# Tuning a nanobody against a tautomerase-like protein

The target is the 4-oxalocrotonate tautomerase-like domain-containing protein from Aureimonas endophytica.

Target sequence: MPHVNVKLATGRSEEQKRELTRRIVEAVTSTVGCDEDAVSVAIQDVPMAEWNDAVYVPEIEPSLDGLYKKPGYGRPG

Starting nanobody (VHH), numbered sequentially rather than by an antibody scheme: DVQLVESGGGLVQAGGSLGLSCAASGTLASVLGVGWYRQAPGKQREMVATSDFLGGTGYADSAKGRFTISRDNAKNTVYLQMNSLKPEDTAVYYCNYAGLDSRGYLQNYWGQGTQVTVSS

Structure prediction before any mutation:
């Protein structure tokens, strides 16, 4: 039962979000071998001014060493 | 360093319009987004409008259809056109620039704010 939660900087169109969702579902189903009905995708817009406090600090930074793809950016101390 | 100066605030009658501007000076490495926030007395600062470098925009529900964010990259200036103003729009309006500094850190820069007062 894959659940994918995407947090994006605010500014993507509904068309971009729908296409991103389609590609995520395709990647998940083809790679992990599950039915589309098992996949859920949520997209959350986060204003860039709030990114460090809402995303980087609570989610990225605690898991940084364990991420399968690390960000090329950081946050100020 | 980056300095932001808002202007264009003032007193306006309900139903009126105001244009805000925010001029940025100093070294801006990689600007990822710009925006306008507002804070009324006793309330938390809230997002009003955002724009990214590629022209994607976002608006709070209270601003949709009435407010327009725009940019002039040559002048390092961001604008907020506010139409059909209501007393509920009364607040201090702050501009924000978010971007990566030379160390690759995501920084937020804020202006000092400009007062918008909408009388009924």

All structures and outcomes here are computed predictions, and none has been tested by experiment.

## The binder's CDR loops

What happens when the binder's CDR2 gains a branched side chain through G56→V?

Result: Predicted affinity decreases sharply. Binder G56 only grazes target G11 and R12, yet with valine there the nanobody can no longer be placed confidently. The spot may lack room for a side chain, or the loop may need a backbone shape that glycine adopts easily. The starting design remains the running best.

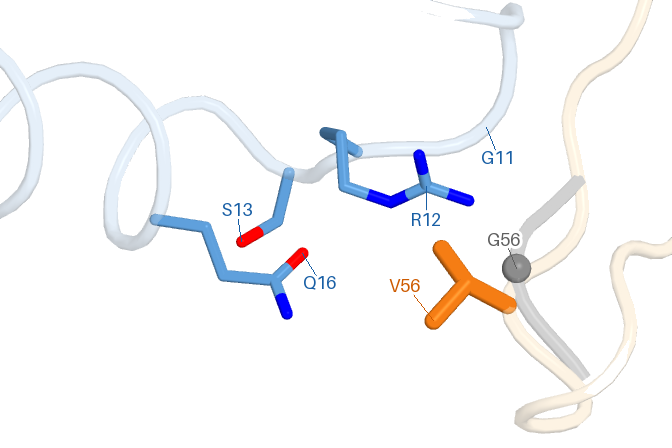
G56→V near target G11, R12, S13 and Q16, with the old side chain in gray, the new one in orange and the target's residues in blue. Here and below, any dashes link polar atoms that lie close in one sampled model; the discussion ignores those that don't recur across predictions.

How does the binder respond to N96→L/A98→V/Y105→S, all in CDR3?

Result: There is a large decrease in predicted affinity. Originally, binder N96 brushes target A49, binder A98 rests on target M48, and binder Y105 lies along target G74, R75 and P76. The mutant has no reliable binding position. Serine offers far less surface than tyrosine, but crowding at 96 or 98 could also be responsible.

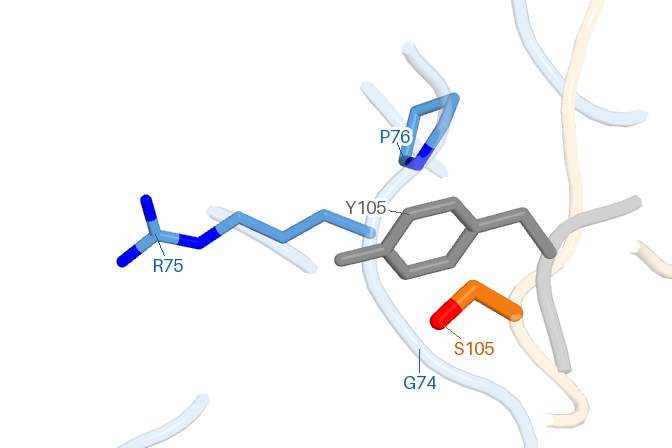
Y105→S beside target G74, R75 and P76.

What about L32→Y/D52→N/Q107→M, one mutation in each of the binder's CDRs?

Result: Predicted affinity decreases steeply. In the running best, binder L32 leans on target M48, binder D52 forms a salt bridge with target R12, and binder Q107 meets target P76. How the mutant docks is uncertain. Asparagine removes the charge that pairs with arginine, and tyrosine may be too bulky at 32, though neither effect is isolated.

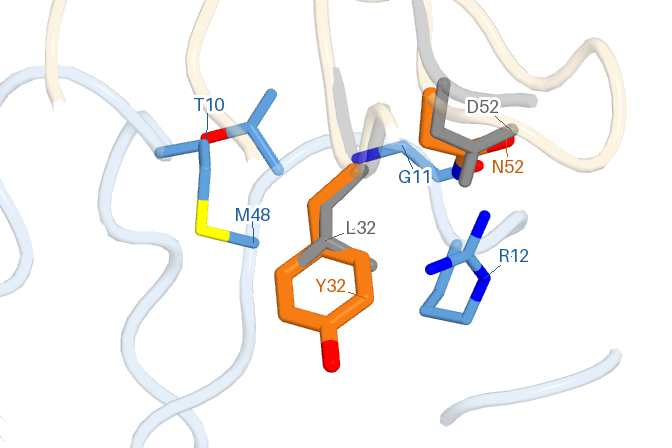
D52→N and L32→Y, overlaid on the earlier design's pose, near target T10, G11, R12 and M48.

What follows from changing consecutive binder residues in CDR3 with G104→R/Y105→I/L106→F?

Result: Predicted affinity increases, and this mutant becomes the running best. Binder R104 keeps the backbone hydrogen bond with target G74 and adds a hydrogen bond to the backbone of target G72. Binder I105 covers target G74, R75 and P76 as tyrosine did.

Binder F106 still lies against target M48 and W51, but packs with target Y73 in place of N52, while its backbone stays bonded to target N52 and G74. Elsewhere, binder Q107 eases away from target P76, and binder N108 loses its hydrogen bond to the backbone of target A49. A phenyl ring plausibly suits methionine and aromatic neighbours, although this mutant cannot apportion the credit.

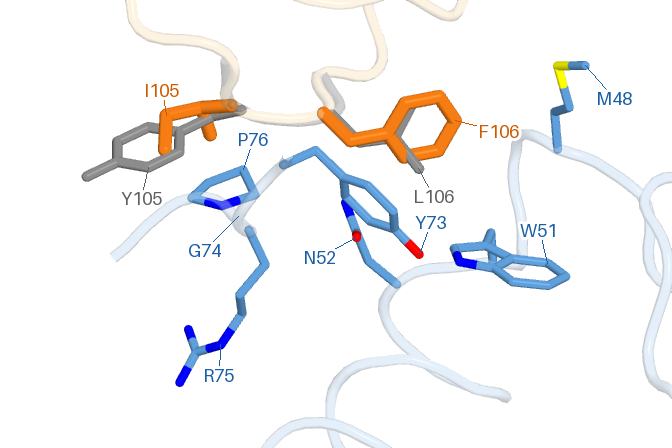
L106→F and Y105→I among target M48, W51, N52 and Y73 through P76.

Does it matter if F53→D replaces an aromatic ring in the binder's CDR2 with an acid?

Result: Predicted affinity increases, so D53 is carried forward. Neither side chain keeps a steady contact with the target, and the contacts do not explain the gain.

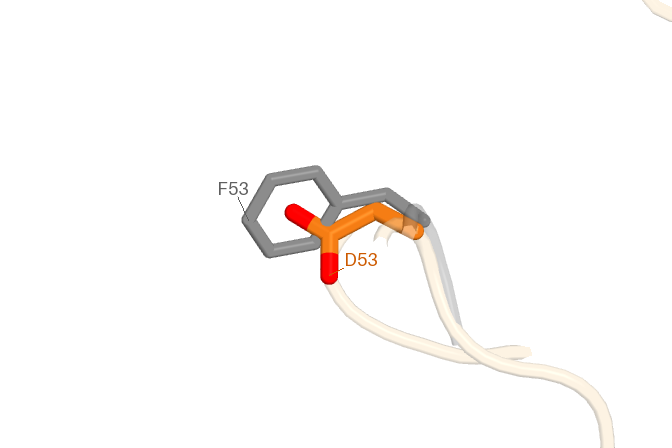
F53→D, with no target residue close enough to be drawn.

How does the binder fare with T57→H/N108→V, in CDR2 and CDR3?

Result: The pair increases predicted affinity and joins the running best. Binder H57 only skims target G11, as threonine did. Binder V108 sits against target A49 like the asparagine before it, and binder Y37, in the framework, regains packing with target E50. Nonpolar valine may be a better partner for alanine's methyl group, but either mutation could contribute.

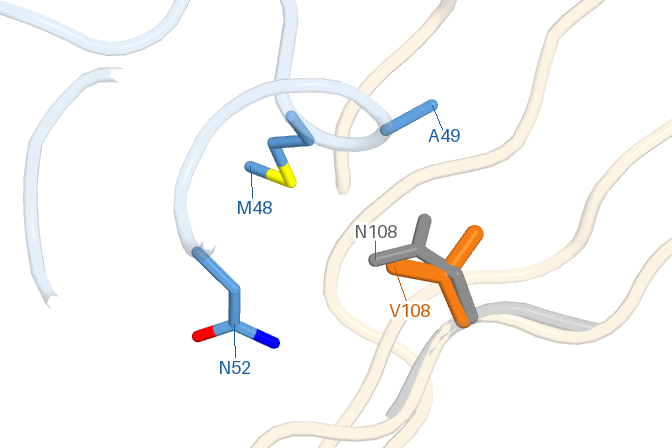
N108→V near target M48, A49 and N52.

## CDR3 between the target's helix and C-terminal loop

What if F106→L/V108→N returns two binder positions to their starting residues?

Result: A large decrease in predicted affinity follows, so F106 and V108 stay. Binder L106 keeps its backbone bonds and its packing with target M48 and W51, but trades target Y73 for N52. Binder N108 recovers its hydrogen bond to the backbone of target A49. Taken together, the changes suggest that nonpolar fit is worth more here than that bond.

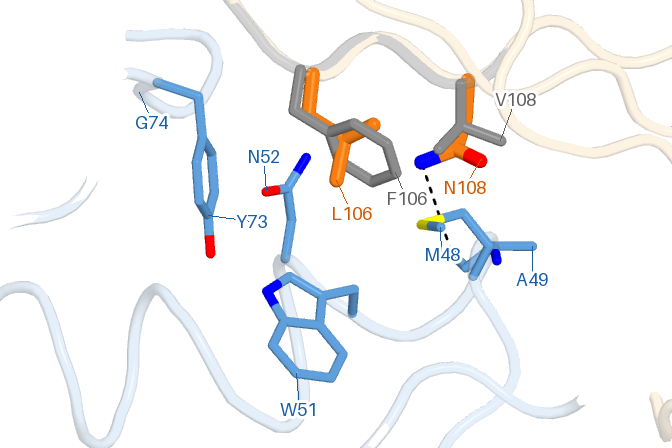
F106→L and V108→N with target M48, A49, W51, N52, Y73 and G74.

What does a proline do in the binder's CDR3, as R104→P?

Result: Predicted affinity is about the same, and the running best keeps R104. Proline gives up the hydrogen bond to target G72 but retains the backbone bond with target G74. The arginine side chain therefore seems to add little.

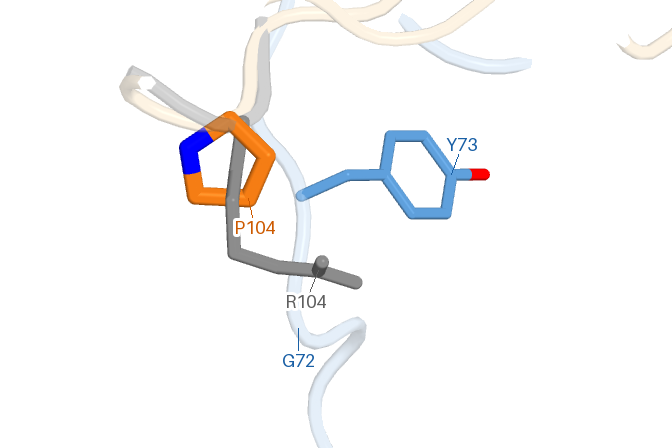
R104→P beside target G72 and Y73.

What comes of F106→G/Q107→E in the same binder loop?

Result: Predicted affinity decreases greatly. Glycine removes the ring that lay against target M48, W51 and Y73, while glutamate adds a charge where binder Q107 only brushed target P76. No dependable placement emerges for the mutant. The missing ring is the likelier cause, though the two mutations are not separated here.

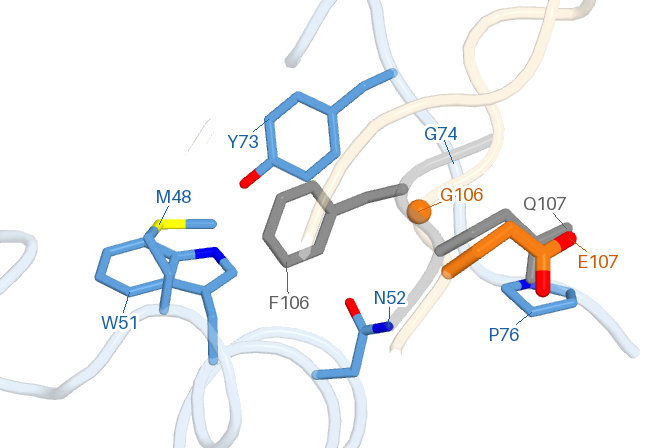
F106→G and Q107→E near target M48, W51, Y73 and P76.

Where does H57→T/F106→I, in CDR2 and CDR3, leave the binder?

Result: Its predicted affinity decreases. Binder position 57 makes only glancing contact with target G11 either way. Binder I106 keeps the backbone bonds and meets target M48, N52 and Y73, but no longer W51, while binder T50 gains contact with target T10. The shorter, branched isoleucine may fill the site less well, although losing H57 could also count.

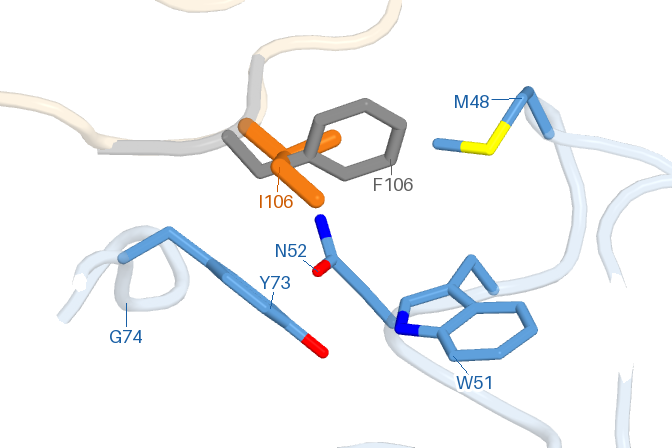
F106→I among target M48, W51, N52, Y73 and G74.

What happens when A98→I/F106→Y enlarges two side chains in the binder's CDR3?

Result: This mutant shows a decrease in predicted affinity. Binder I98 presses on target M48 and A49, where alanine only just reached M48. Binder Y106 keeps the backbone bonds and lies against target W51, N52 and Y73, but exchanges packing with target M48 for a hydrogen bond to its backbone. The hydroxyl may shift the ring, or isoleucine may crowd it; new contacts do not guarantee a better fit.

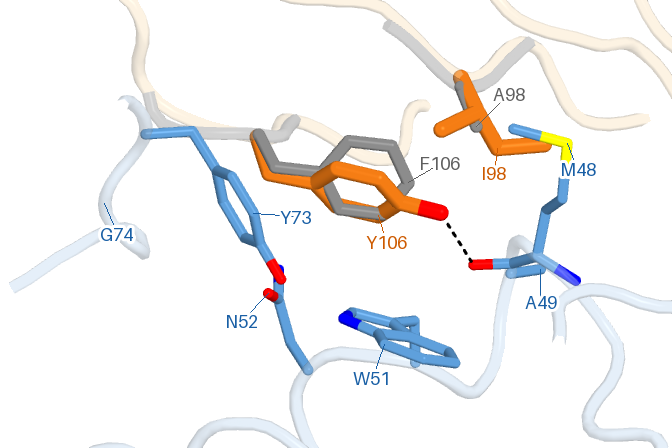
F106→Y and A98→I near target M48, A49, W51, N52 and Y73.

How does a flexible nonpolar side chain compare, with F106→M alone in the binder?

Result: Predicted affinity decreases. Methionine preserves the backbone bonds and the packing with target M48 and W51, but loses target Y73. Since nothing else is mutated, this suggests that phenylalanine's flat ring helps by spanning the target's helix and loop.

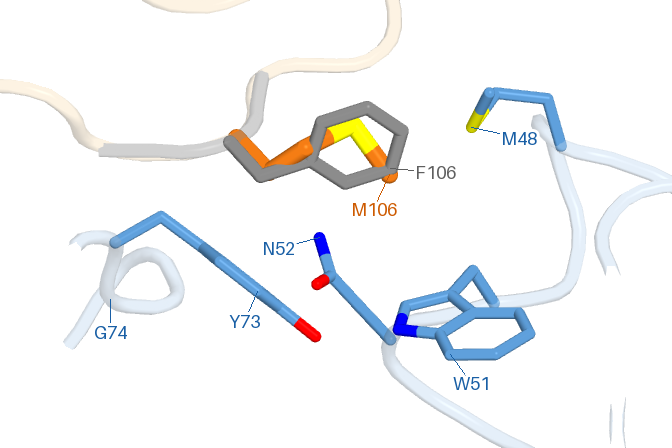
F106→M with target M48, W51, N52, Y73 and G74.

And what of R104→H, nearby in the binder's CDR3?

Result: Predicted affinity is essentially unchanged, and R104 stays. Like proline, histidine drops the bond to target G72 and keeps the backbone bond with target G74. This position appears to work mainly through its main chain.

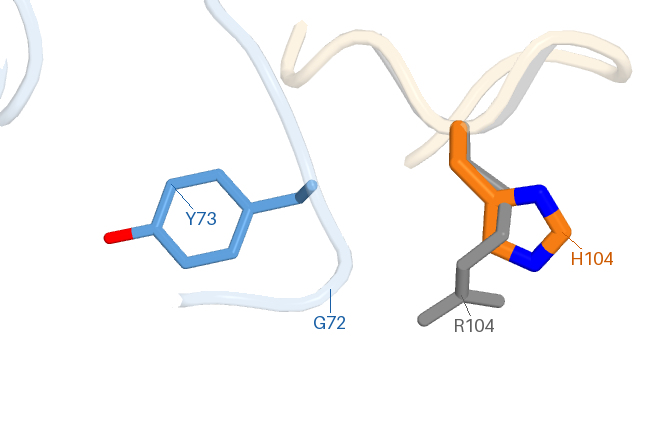
R104→H beside target G72 and Y73.

What does the binder mutation F106→G do on its own?

Result: It decreases predicted affinity sharply. Packing with target M48, W51 and Y73 disappears, as does the backbone hydrogen bond to target N52, leaving this residue only its backbone bond with target G74. Glycine here is thus enough for a large loss without any mutation at 107, probably because it both empties the site and loosens the loop.

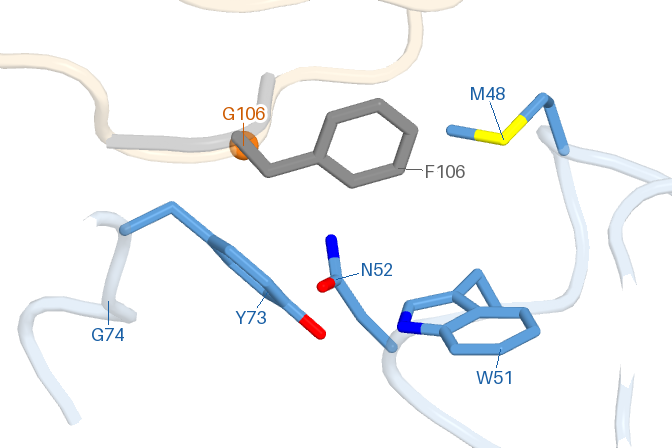
F106→G among target M48, W51, N52, Y73 and G74.

## Across the CDRs and the target's loops

How does the binder take the bulkier nonpolar residues of L32→F/L100→F/V108→I, in CDR1 and CDR3?

Result: Predicted affinity decreases by a wide margin. In the running best, binder L32, L100 and V108 rest on target M48, Y73 and A49, respectively. The mutant cannot be positioned with confidence. One or more of these sites may already be snugly filled, but which one is unclear.

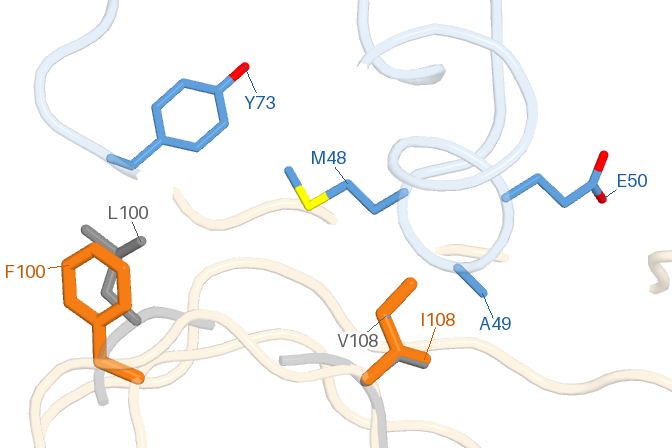
V108→I and L100→F, overlaid on the earlier design's pose, near target M48, A49, E50 and Y73.

What is the effect of G58→R/R104→H, in the binder's CDR2 and CDR3?

Result: The decrease in predicted affinity is large. Binder R58 packs against target T10, which glycine only grazed, and binder H104 again loses the bond to target G72. Because R104→H alone makes little difference, G58→R is the probable cause. Its bulk may be awkward, or its positive charge unwelcome near target R12, though the contacts show neither directly.

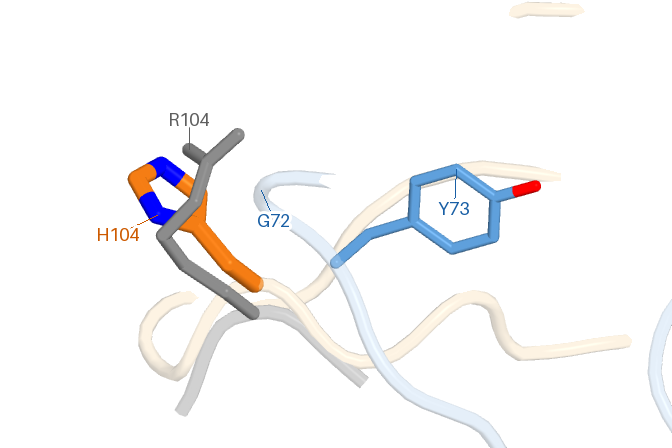
R104→H in the double mutant, with target G72 and Y73.

Suppose the binder carries D52→S/V108→P, again in CDR2 and CDR3: what then?

Result: Predicted affinity decreases steeply. Binder S52 cannot form the salt bridge with target R12 and only skims that residue and target T10. Binder P108 still sits on target A49, and binder Q107 gains packing with target P76. The lost charge pair is a natural explanation, but proline could also strain CDR3.

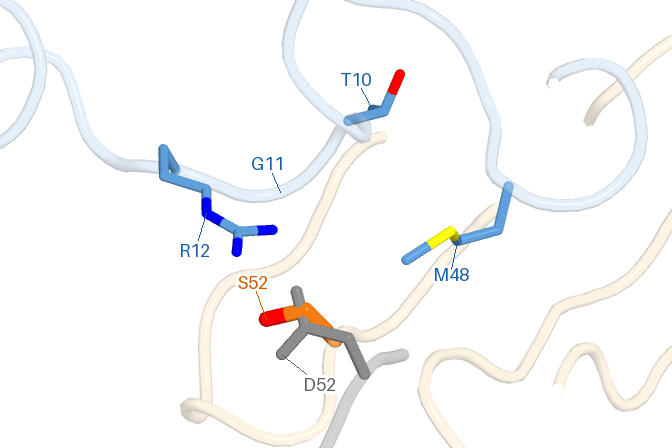
D52→S near target T10, G11, R12 and M48.

Does side-chain branching matter for I105→L in the binder's CDR3?

Result: Predicted affinity holds roughly level, so the running best retains I105. Leucine covers the same stretch of target G74, R75 and P76, and binder Q107 settles against target P76. This surface seems to accept either nonpolar shape.

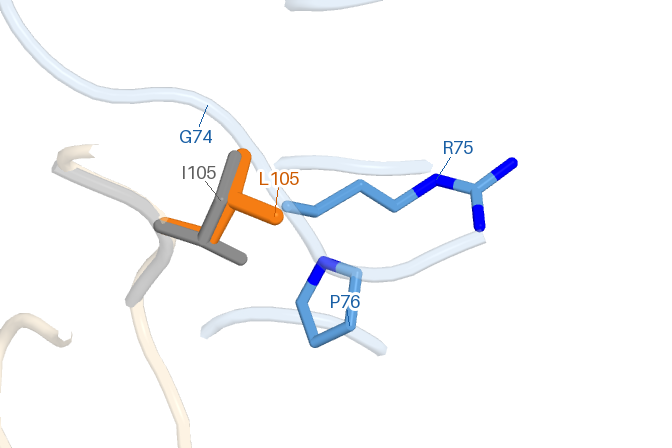
I105→L beside target G74, R75 and P76.

## The whole interface

The best design overall carries F53→D/T57→H/G104→R/Y105→I/L106→F/N108→V. Its predicted affinity is far higher than the starting design's, and its interface is modelled with confidence.

Final sequence: DVQLVESGGGLVQAGGSLGLSCAASGTLASVLGVGWYRQAPGKQREMVATSDDLGGHGYADSAKGRFTISRDNAKNTVYLQMNSLKPEDTAVYYCNYAGLDSRRIFQVYWGQGTQVTVSS

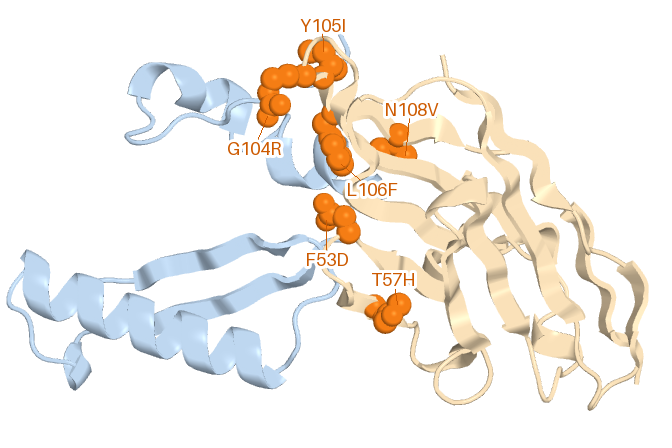
The final complex, with the target in pale blue, the binder in pale orange and the side chains that differ from the start as orange spheres.

The predictions most clearly favor phenylalanine at binder 106, the only residue tried there that packs against target M48, W51 and Y73 together. Around it, they favor a CDR3 backbone bonded to target N52 and G74, isoleucine or leucine at binder 105 along target G74 to P76, and probably a compact nonpolar valine at binder 108 against target A49. Binder 104 accepts arginine, histidine or proline.

The favored design also keeps acidic binder D52 opposite target R12, and binder L32 and L100 on target M48 and Y73, although these positions change only alongside others. Binder D53 helps for no visible reason, and the contribution of binder H57 is unresolved. The unmutated framework completes the surface, with binder Y37 on target A49 and E50, binder M47 on target P47, and binder W110 on target A49.

The predictions argue against replacing binder F106, especially with glycine, against valine at binder 56, and probably against arginine at binder 58. With less certainty about the individual mutations, they also discourage removing the charge at binder 52, shrinking 105 to serine, or adding bulk at 32, 98 and 100.